# Mutating an antibody Fv against a mycobacterial core-binding domain protein

The target was a core-binding (CB) domain-containing protein from Mycobacterium, and the sequence used may represent just one domain of it. The binder was an antibody Fv with a heavy chain (HC) and a light chain (LC). Residues are numbered sequentially along each chain, not by an antibody scheme.

Target sequence: MSRISTIHITGPPTAFGAYSRAWVEQRPISGSTRAPYRRLLTEHILPTFAALSVSDISAEAVAIWHADTAPSTPVTRIHAYALLRSIMQDALDRNLIEFNPCARLRM

Starting Fv: VH: EVQLQQSGAELVRPGSSVKISCKGSGYPFKKYAMNWVKQRPGQGLEWIGQIIPLIGKINYNGKFKGKATLTADKSSSTAYMQLSSLTSEDSAVYFCASVGYSYDDIRDFWGQGTSVTVSS VL: DIVLTQSPASLTVSLGQRATISCRASESVYEGGENFLHWYQQKPGQPPKLLIYRASNLESGIPARFSGSGSRTDFTLTINPVEADDVATYYCQQTYGYPLTFGGGTKLEIK

Modelled complex:
């Protein structure tokens, strides 16, 4: 298991834009699998969350965002939520946050 | 065709408040952070804070907490900044900006600036 | 706060010469293979205009004589060759940590 060498708990909060991009680019997946993640990030997740620190993303913010995301394409909404949840789970596993803000939503 | 249209210049007295506006058009206003930046005459740029209208999240530079209050009206695509308890230190040009350098979303949209002059 | 220190504060060059502007960050702005350090140009009476994003990427519509380099804490904006239209103040900005911060600026003048 790769150990993250830096945990930014005590320094300036890690921006979600930087964190999420690093997460998508560092996954051991093919380019054809990575491309949908890049599109979901760019089109649906980053507009709202890129400027927040990872630790500032609340369950309430996620719920509001989810309700507004891709209203005419429910499959896209499901995939965008699942991607955000996976990224935030990684942040939880790295001790950057205390709980996953995506854990409360029903899909 | 993205435009950020700011309200006009303000001449105000010390101790008063002023509220300036920034109307966004040509893009999904509520989804993107709106930033506010201060520039005193002949000086550099200071980030005041940002608001993300969709989720109502506001991040302030601690230097401007208590001085600036950020709000947004999603239905009119307009962001507001109120400056309170004005002093001569608040005389500046204030910019709104929708900027982003995340991943493939490069945004560099600035309002024209609103001059605020505080005079006794 | 991440402090960005620009040098020099002002710079006078002849047309056709190279201008080099430095920005040093008090903490690394590097994450995930990217540097969250950007360069702006501002002319009098105008809002800032993005030149370079994430250290070295040239913004659309900006002439190739502008370039950015550096990583983590030490960054450089290079203008080569300098043209008359480049008379402006140049700022670095970081978006790695909050509060977002700008460098103090470098005023470029032509001899």
């Amino acid at each position: 298991m790769s150990r993250i060498s830096t945990i930014h708990i005590t320094g300036p909060p890690t921006a979600f834009g930087a964190y999420s991009r690093a997460w998508v680019e560092q996954r051991p997946i093919s380019g054809s699998t990575r491309a949908p993640y890049r599109r979901l990030l760019t089109e649906h997740i980053l507009p709202t969350f890129a400027a927040l620190s990872v630790s500032d993303i609340s369950a309430e913010a996620v719920a509001i965002w989810h309700a507004d995301t891709a209203p005419s394409t429910p499959v896209t909404r499901i995939h965008a939520y699942a991607l955000l949840r996976s990224i935030m789970q990684d942040a939880l596993d790295r001790n950057l946050i205390e709980f996953n803000p995506c854990a409360r939503l029903r899909m | 065709e993205v435009q950020l249209q700011q309200s006009g210049a303000e001449l105000v007295r010390p101790g008063s408040s002023v509220k300036i506006s920034c109307k966004g058009s040509g893009y999904p206003f509520k989804k993107y952070a709106m930033n506010w930046v201060k520039q005193r005459p002949g000086q550099g740029l200071e980030w005041i804070g940002q608001i993300i209208p969709l989720i109502g999240k506001i991040n302030y530079n601690g230097k401007f907490k208590g001085k600036a209050t950020l709000t947004a009206d999603k239905s009119s695509s307009t962001a507001y900044m109120q400056l309170s308890s004005l002093t001569s230190e608040d005389s500046a040009v204030y910019f709104c900006a929708s900027v982003g350098y995340s991943y493939d979303d490069i945004r560099d949209f600035w309002g024209q600036g609103t001059s605020v002059t505080v005079s006794s | 706060d991440i402090v960005l220190t620009q040098s020099p504060a002002s710079l006078t060059v002849s047309l056709g010469q190279r201008a080099t502007i430095s920005c040093r960050a008090s903490e690394s702005v590097y994450e995930g293979g990217e540097n969250f350090l950007h360069w702006y140009q501002q002319k009098p009476g105008q809002p800032p205009k993005l030149l370079i994003y994430r250290a070295s990427n040239l913004e659309s519509g900006i002439p190739a004589r502008f370039s950015g380099s550096g990583s983590r804490t030490d960054f450089t904006l290079t203008i080569n060759p300098v043209e008359a239209d480049d008379v402006a103040t140049y700022y670095c900005q970081q978006t790695y940590g909050y509060p977002l911060t700008f460098g103090g600026g470098t005023k470029l003048e032509i001899k």

The starting site was a largely helical surface. HC CDR-H2 lay against a mostly nonpolar patch formed by target Thr48, Leu52, Ala61 and Ile64 and bordered by Asp56 and Asp68. CDR-H1 met target Pro47, Thr48 and Asp68, while CDR-H3 reached the charged target residues Arg21, Glu25 and Arg38. The LC touched target Ala18, Arg21, Ala51 and Leu52.

All structures and binding effects described here are model predictions, not experimental measurements. Each candidate carried one mutation and was compared with its parent, the best design up to that point.

1. Mutating HC serine 102 to valine gave a candidate that underperformed the starting design in silico. The serine, in CDR-H3, had only grazed target Arg21 and Leu46. The variant could not be placed on the target with confidence, so its contacts offered no explanation. Valine replaces a small polar side chain with a branched, nonpolar one, and the loss of the hydroxyl may have mattered.

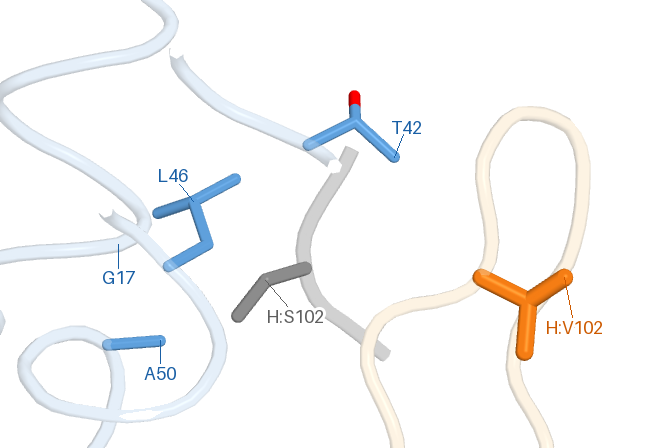
HC serine 102 to valine, laid onto the parent's pose near target Thr42, Leu46 and Ala50, with the old side chain gray, the new one orange and target residues blue. Each close-up shows one of several predicted models, with close polar atoms joined by dashes; the discussion ignores those that don't recur across predictions.

2. With HC isoleucine 52 changed to valine, the candidate outperformed its parent in silico. This CDR-H2 residue had rested against target Leu52 and now rested against target Thr48. Valine keeps the branched, nonpolar shape of isoleucine but is one carbon smaller, which may have let it sit more comfortably beside the threonine. This candidate became the parent.

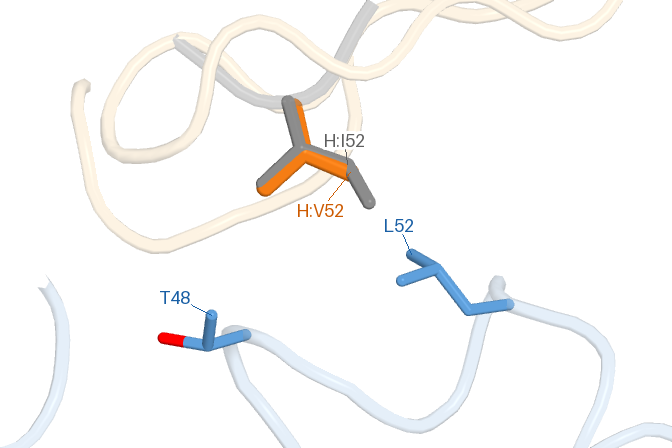
HC isoleucine 52 to valine, with target Thr48 and Leu52.

3. LC tyrosine 96 to aspartate, in CDR-L3, underperformed in silico. The tyrosine had skimmed the target from Pro12 to Ala15, whereas the aspartate only brushed Ala15 and Ala18. Elsewhere, LC Glu34 lost its salt bridge to target Arg21, and HC Tyr103 left target Leu41. A short, charged side chain was probably a poor match for a stretch rich in proline and alanine.

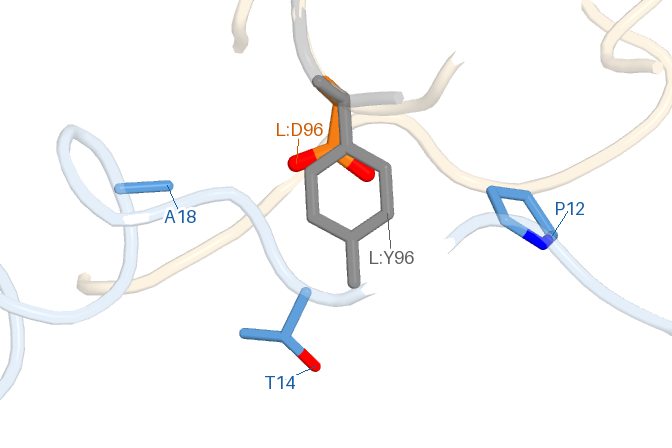
LC tyrosine 96 to aspartate, with target Pro12, Thr14 and Ala18.

4. Replacing HC tyrosine 32 with arginine led to underperformance in silico. The CDR-H1 tyrosine had lain against target Pro47, which the arginine hardly reached. Aromatic rings stack well on proline, and a flexible, charged chain was probably a poor substitute. New contacts from HC Tyr101 to target Ala50 and Ala51 did not make up the difference.

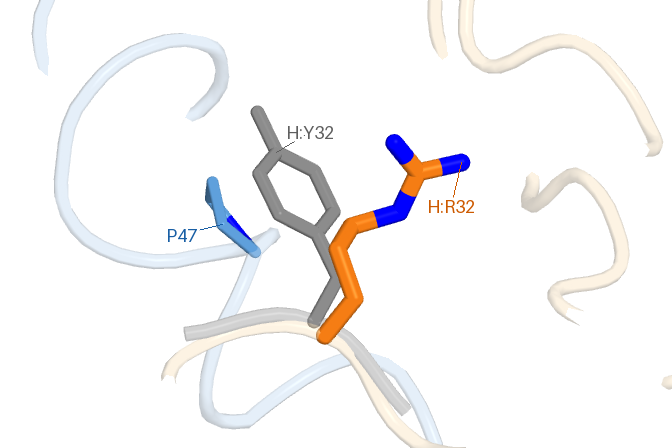
HC tyrosine 32 to arginine, with target Pro47.

5. The candidate carrying LC tyrosine 96 to tryptophan underperformed the parent in silico. In place of the tyrosine's light touch, the tryptophan pressed against target Pro12 and formed a backbone-to-backbone hydrogen bond with target Ala15. The pose also shifted, so the larger ring may have won its local contacts at a cost to the overall fit. The parent kept Tyr96.

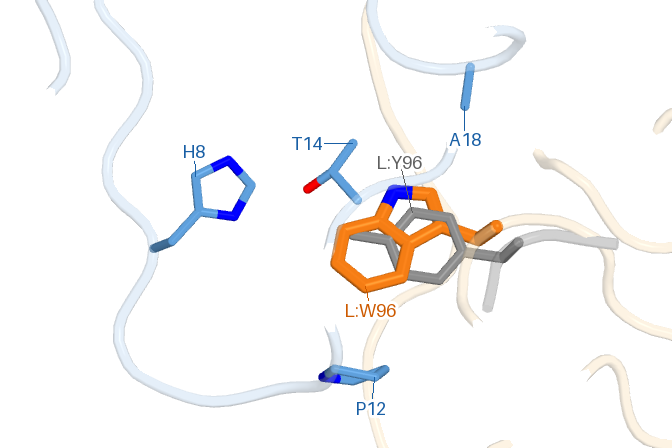
LC tyrosine 96 to tryptophan, with target His8, Pro12, Thr14 and Ala18.

6. Changing HC lysine 57 to tryptophan produced a candidate that outperformed the parent in silico. The CDR-H2 lysine had lain against target Leu52 and Asp56 without a salt bridge, while the tryptophan covered Ala51 and Leu52. Its broad ring plausibly suited these nonpolar residues better. The pose shifted, bringing HC Ile55 onto target Phe49 and HC Tyr101 onto target Thr10 and Ala50. LC Glu34 gave up its salt bridge to target Arg21, and LC Phe36 left target Ala18. This candidate, with HC Val52 and Trp57, became the parent.

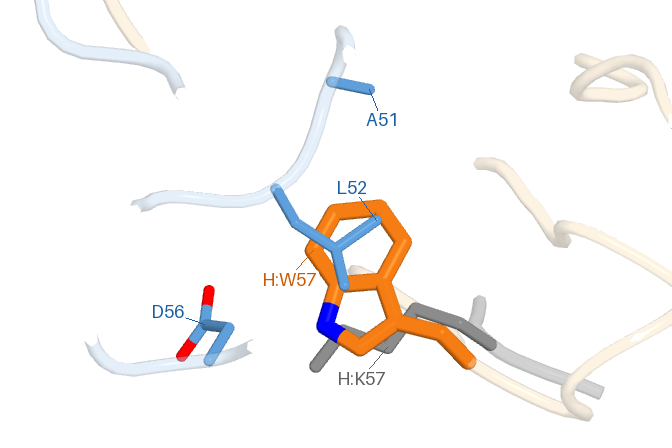
HC lysine 57 to tryptophan, with target Ala51, Leu52 and Asp56.

7. HC serine 102 to threonine performed about level with the parent in silico. In the current pose the serine sat against target Thr42, and the threonine did the same. Threonine is branched like valine but keeps a hydroxyl, which suggested that polarity mattered more here than branching, although valine had been tested in a different parent. The serine was retained.

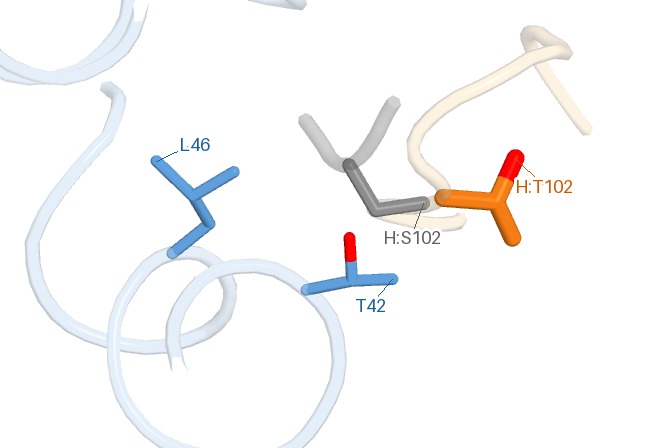
HC serine 102 to threonine, with target Thr42 and Leu46.

8. When HC leucine 54 became methionine, the candidate underperformed in silico. The CDR-H2 leucine had nestled against target Ile64, Trp65 and Asp68, and the methionine kept Trp65 and Asp68 but lost Ile64. HC Ile106 gained target Thr10, while HC Ser102 left target Thr42. Both side chains are hydrophobic, so the forked end of leucine probably fitted this helix face better than an unbranched chain.

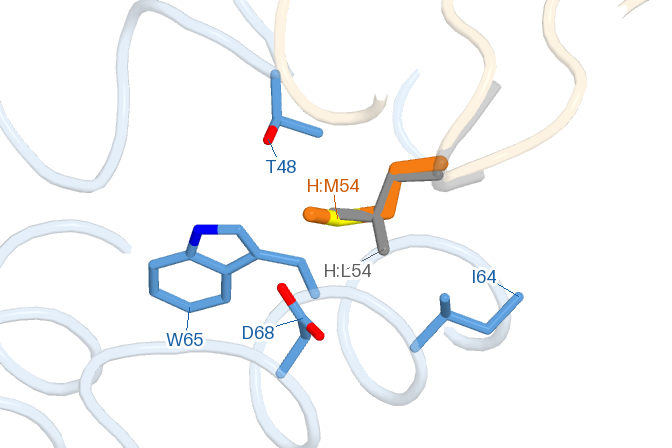
HC leucine 54 to methionine, with target Thr48, Ile64, Trp65 and Asp68.

9. Substituting HC alanine 33 with glutamate, in CDR-H1, also underperformed in silico. The alanine had made only glancing contact with target Pro47, and the glutamate came near Thr10, Pro47 and Ala51 without settling against them. HC Tyr101 gained target Pro47, and HC Ser102 lost target Thr42. The likely problem was a carboxylate among residues that offered no positive charge in return.

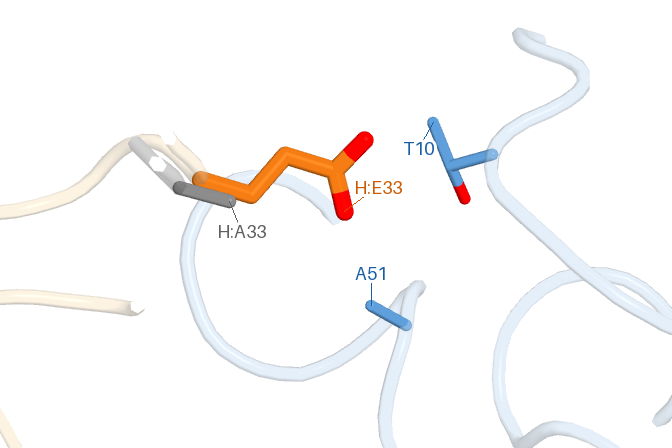
HC alanine 33 to glutamate, with target Thr10 and Ala51.

10. HC tryptophan 57 to leucine underperformed in silico by a wide margin. The leucine lost target Ala51 and lay against Leu52 and Asp56, as the original lysine had. The pose shifted, taking HC Tyr101 off target Thr10 and Ala50 and HC Ile55 off target Leu52. Salt bridges from HC Lys31 to target Asp68 and from LC Glu34 to target Arg21 did not rescue it. Hydrophobicity alone was apparently not enough at this position.

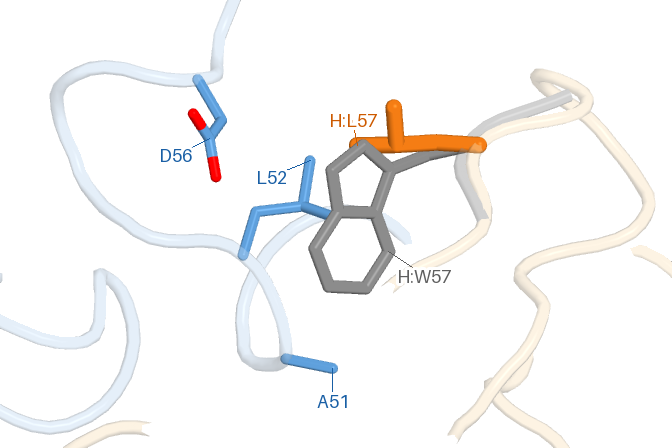
HC tryptophan 57 to leucine, with target Ala51, Leu52 and Asp56.

11. Shortening HC isoleucine 55 to valine made the candidate underperform in silico. The CDR-H2 isoleucine had spanned target Thr48, Phe49, Leu52 and Ala61, but the valine reached only Thr48 and Ala61. HC Trp57 gained a hydrogen bond to target Asp56, while CDR-H3 lost contact with target Leu41, Thr42 and Ala50. The same trimming that had helped at HC position 52 seemed here to leave a hydrophobic hollow underfilled.

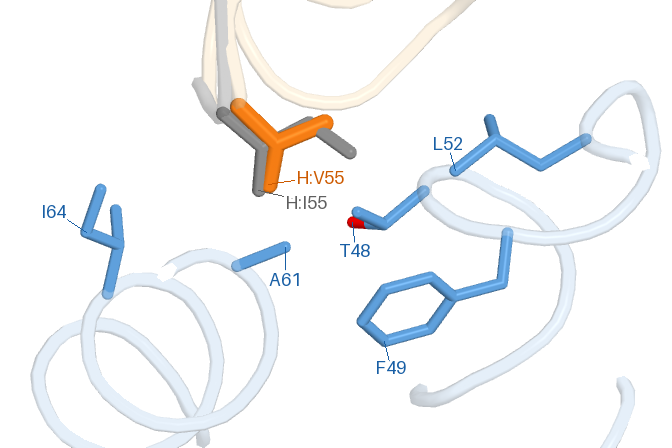
HC isoleucine 55 to valine, with target Thr48, Phe49, Leu52, Ala61 and Ile64.

12. With HC valine 52 reduced to alanine, the candidate underperformed heavily in silico. The valine's contact with target Thr48 dwindled to a graze, and HC Ser102 lost target Thr42. Taken with the isoleucine comparison, this suggested a narrow size preference, in which isoleucine was too bulky and alanine too small to fill the space.

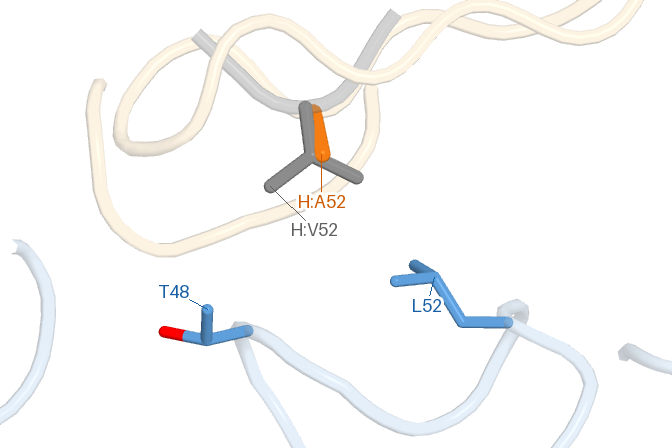
HC valine 52 to alanine, with target Thr48 and Leu52.

13. The mutation of LC leucine 100 to tyrosine, in CDR-L3, caused severe underperformance in silico. Neither side chain held a steady contact with the target. Even so, the pose shifted, and HC Ser102, Tyr103 and Ile106 lost target Thr42, Leu41 and His8, respectively. The effect was probably indirect: this end of CDR-L3 usually lies against the HC, where a larger ring could disturb CDR-H3.

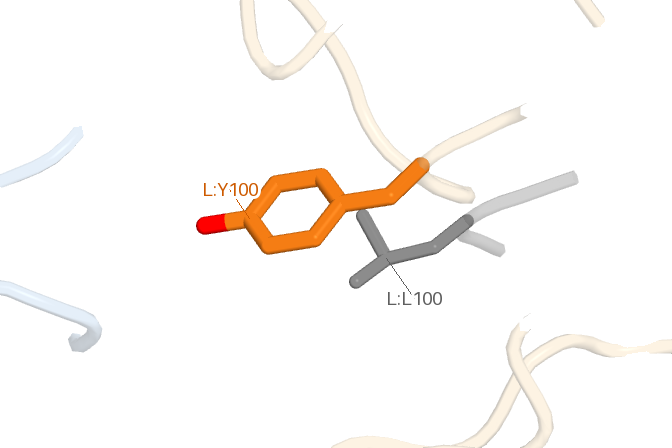
LC leucine 100 to tyrosine, with no target residue close enough to be drawn.

14. Exchanging HC isoleucine 55 for leucine yielded a candidate that underperformed in silico. The leucine kept target Thr48, Phe49, Leu52 and Ala61 and added Ile64, but the pose shifted. HC Val52 left target Thr48, and CDR-H3 left target Thr42 and Ala50. LC Glu34 regained its salt bridge to target Arg21, though the like-charged LC Arg54 also came close to that arginine. Moving the branch point seemed to preserve local contact while unsettling the wider interface.

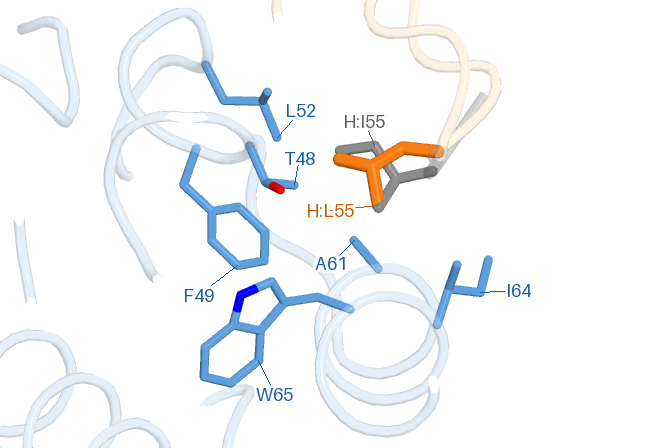
HC isoleucine 55 to leucine, with target Thr48, Phe49, Leu52, Ala61, Ile64 and Trp65.

15. HC leucine 54 to valine greatly underperformed the parent in silico. The valine lost target Ile64 and Trp65 and lay against Thr48 and Asp68 instead. HC Tyr101 and Ser102 also came away from target Ala50 and Thr42. Methionine had kept Trp65 and fared less badly, which suggested that this position needed reach as well as shape.

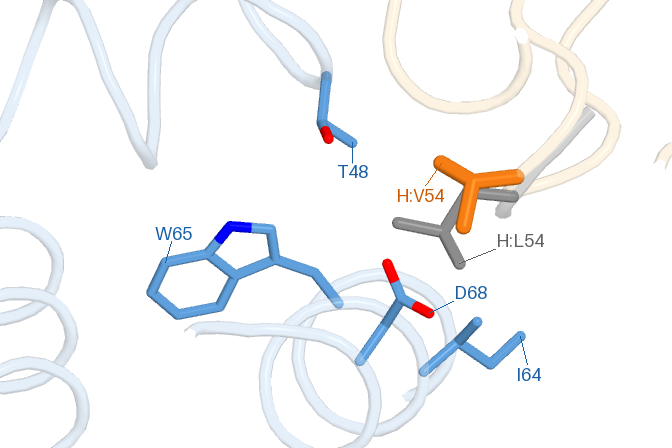
HC leucine 54 to valine, with target Thr48, Ile64, Trp65 and Asp68.

16. Turning HC tryptophan 57 into valine left the candidate far behind its parent in silico. The valine touched target Leu52 but not Ala51, and the Fv adopted a different pose. Like lysine and leucine, it lacked the broad ring that seemed necessary to cover both residues. The parent kept Trp57.

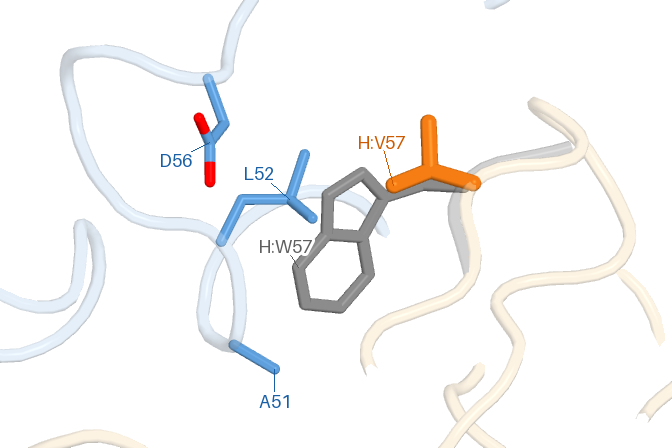
HC tryptophan 57 to valine, with target Ala51, Leu52 and Asp56.

The best design overall was candidate 6, which combined HC isoleucine 52 to valine with HC lysine 57 to tryptophan. It outperformed the starting Fv in silico by a large margin, although its predicted interface was only moderately confident.

Final Fv: VH: EVQLQQSGAELVRPGSSVKISCKGSGYPFKKYAMNWVKQRPGQGLEWIGQIVPLIGWINYNGKFKGKATLTADKSSSTAYMQLSSLTSEDSAVYFCASVGYSYDDIRDFWGQGTSVTVSS VL: DIVLTQSPASLTVSLGQRATISCRASESVYEGGENFLHWYQQKPGQPPKLLIYRASNLESGIPARFSGSGSRTDFTLTINPVEADDVATYYCQQTYGYPLTFGGGTKLEIK

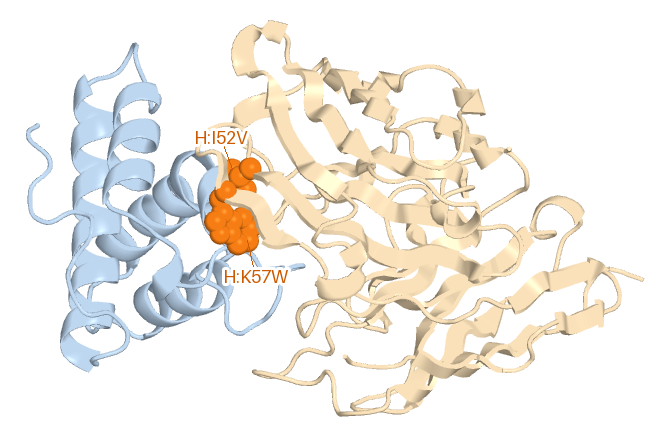
The final complex, with the target pale blue, the binder pale orange and the side chains that differ from the start shown as orange spheres.

For this target, the predictions favored closely fitted hydrophobic side chains in CDR-H2. These were a valine at HC 52 against target Thr48, a leucine at HC 54 reaching Ile64 and Trp65, an isoleucine at HC 55 among Thr48, Phe49, Leu52 and Ala61, and a tryptophan at HC 57 over Ala51 and Leu52. They also favored tyrosines at HC 32 and LC 96, beside target Pro47 and Pro13, and a small hydroxyl-bearing residue at HC 102 beside target Thr42.

Other modelled contacts were never tested by mutation. HC Lys30 formed a salt bridge with target Asp68, HC Tyr101 covered target Thr10, Gly11, Ala50 and Ala51, and HC Tyr103 lay among target Ile7, Arg21, Arg38, Leu41 and Leu46. Both chains made hydrogen bonds to the target loop at His8 and Thr10.

The predictions disfavored new charges at HC 32, HC 33 and LC 96, larger side chains at LC 96 and LC 100, and any tested shrinking or reshaping of the final CDR-H2 side chains. An added salt bridge or local contact was not enough when the rest of the modelled interface shifted to accommodate it.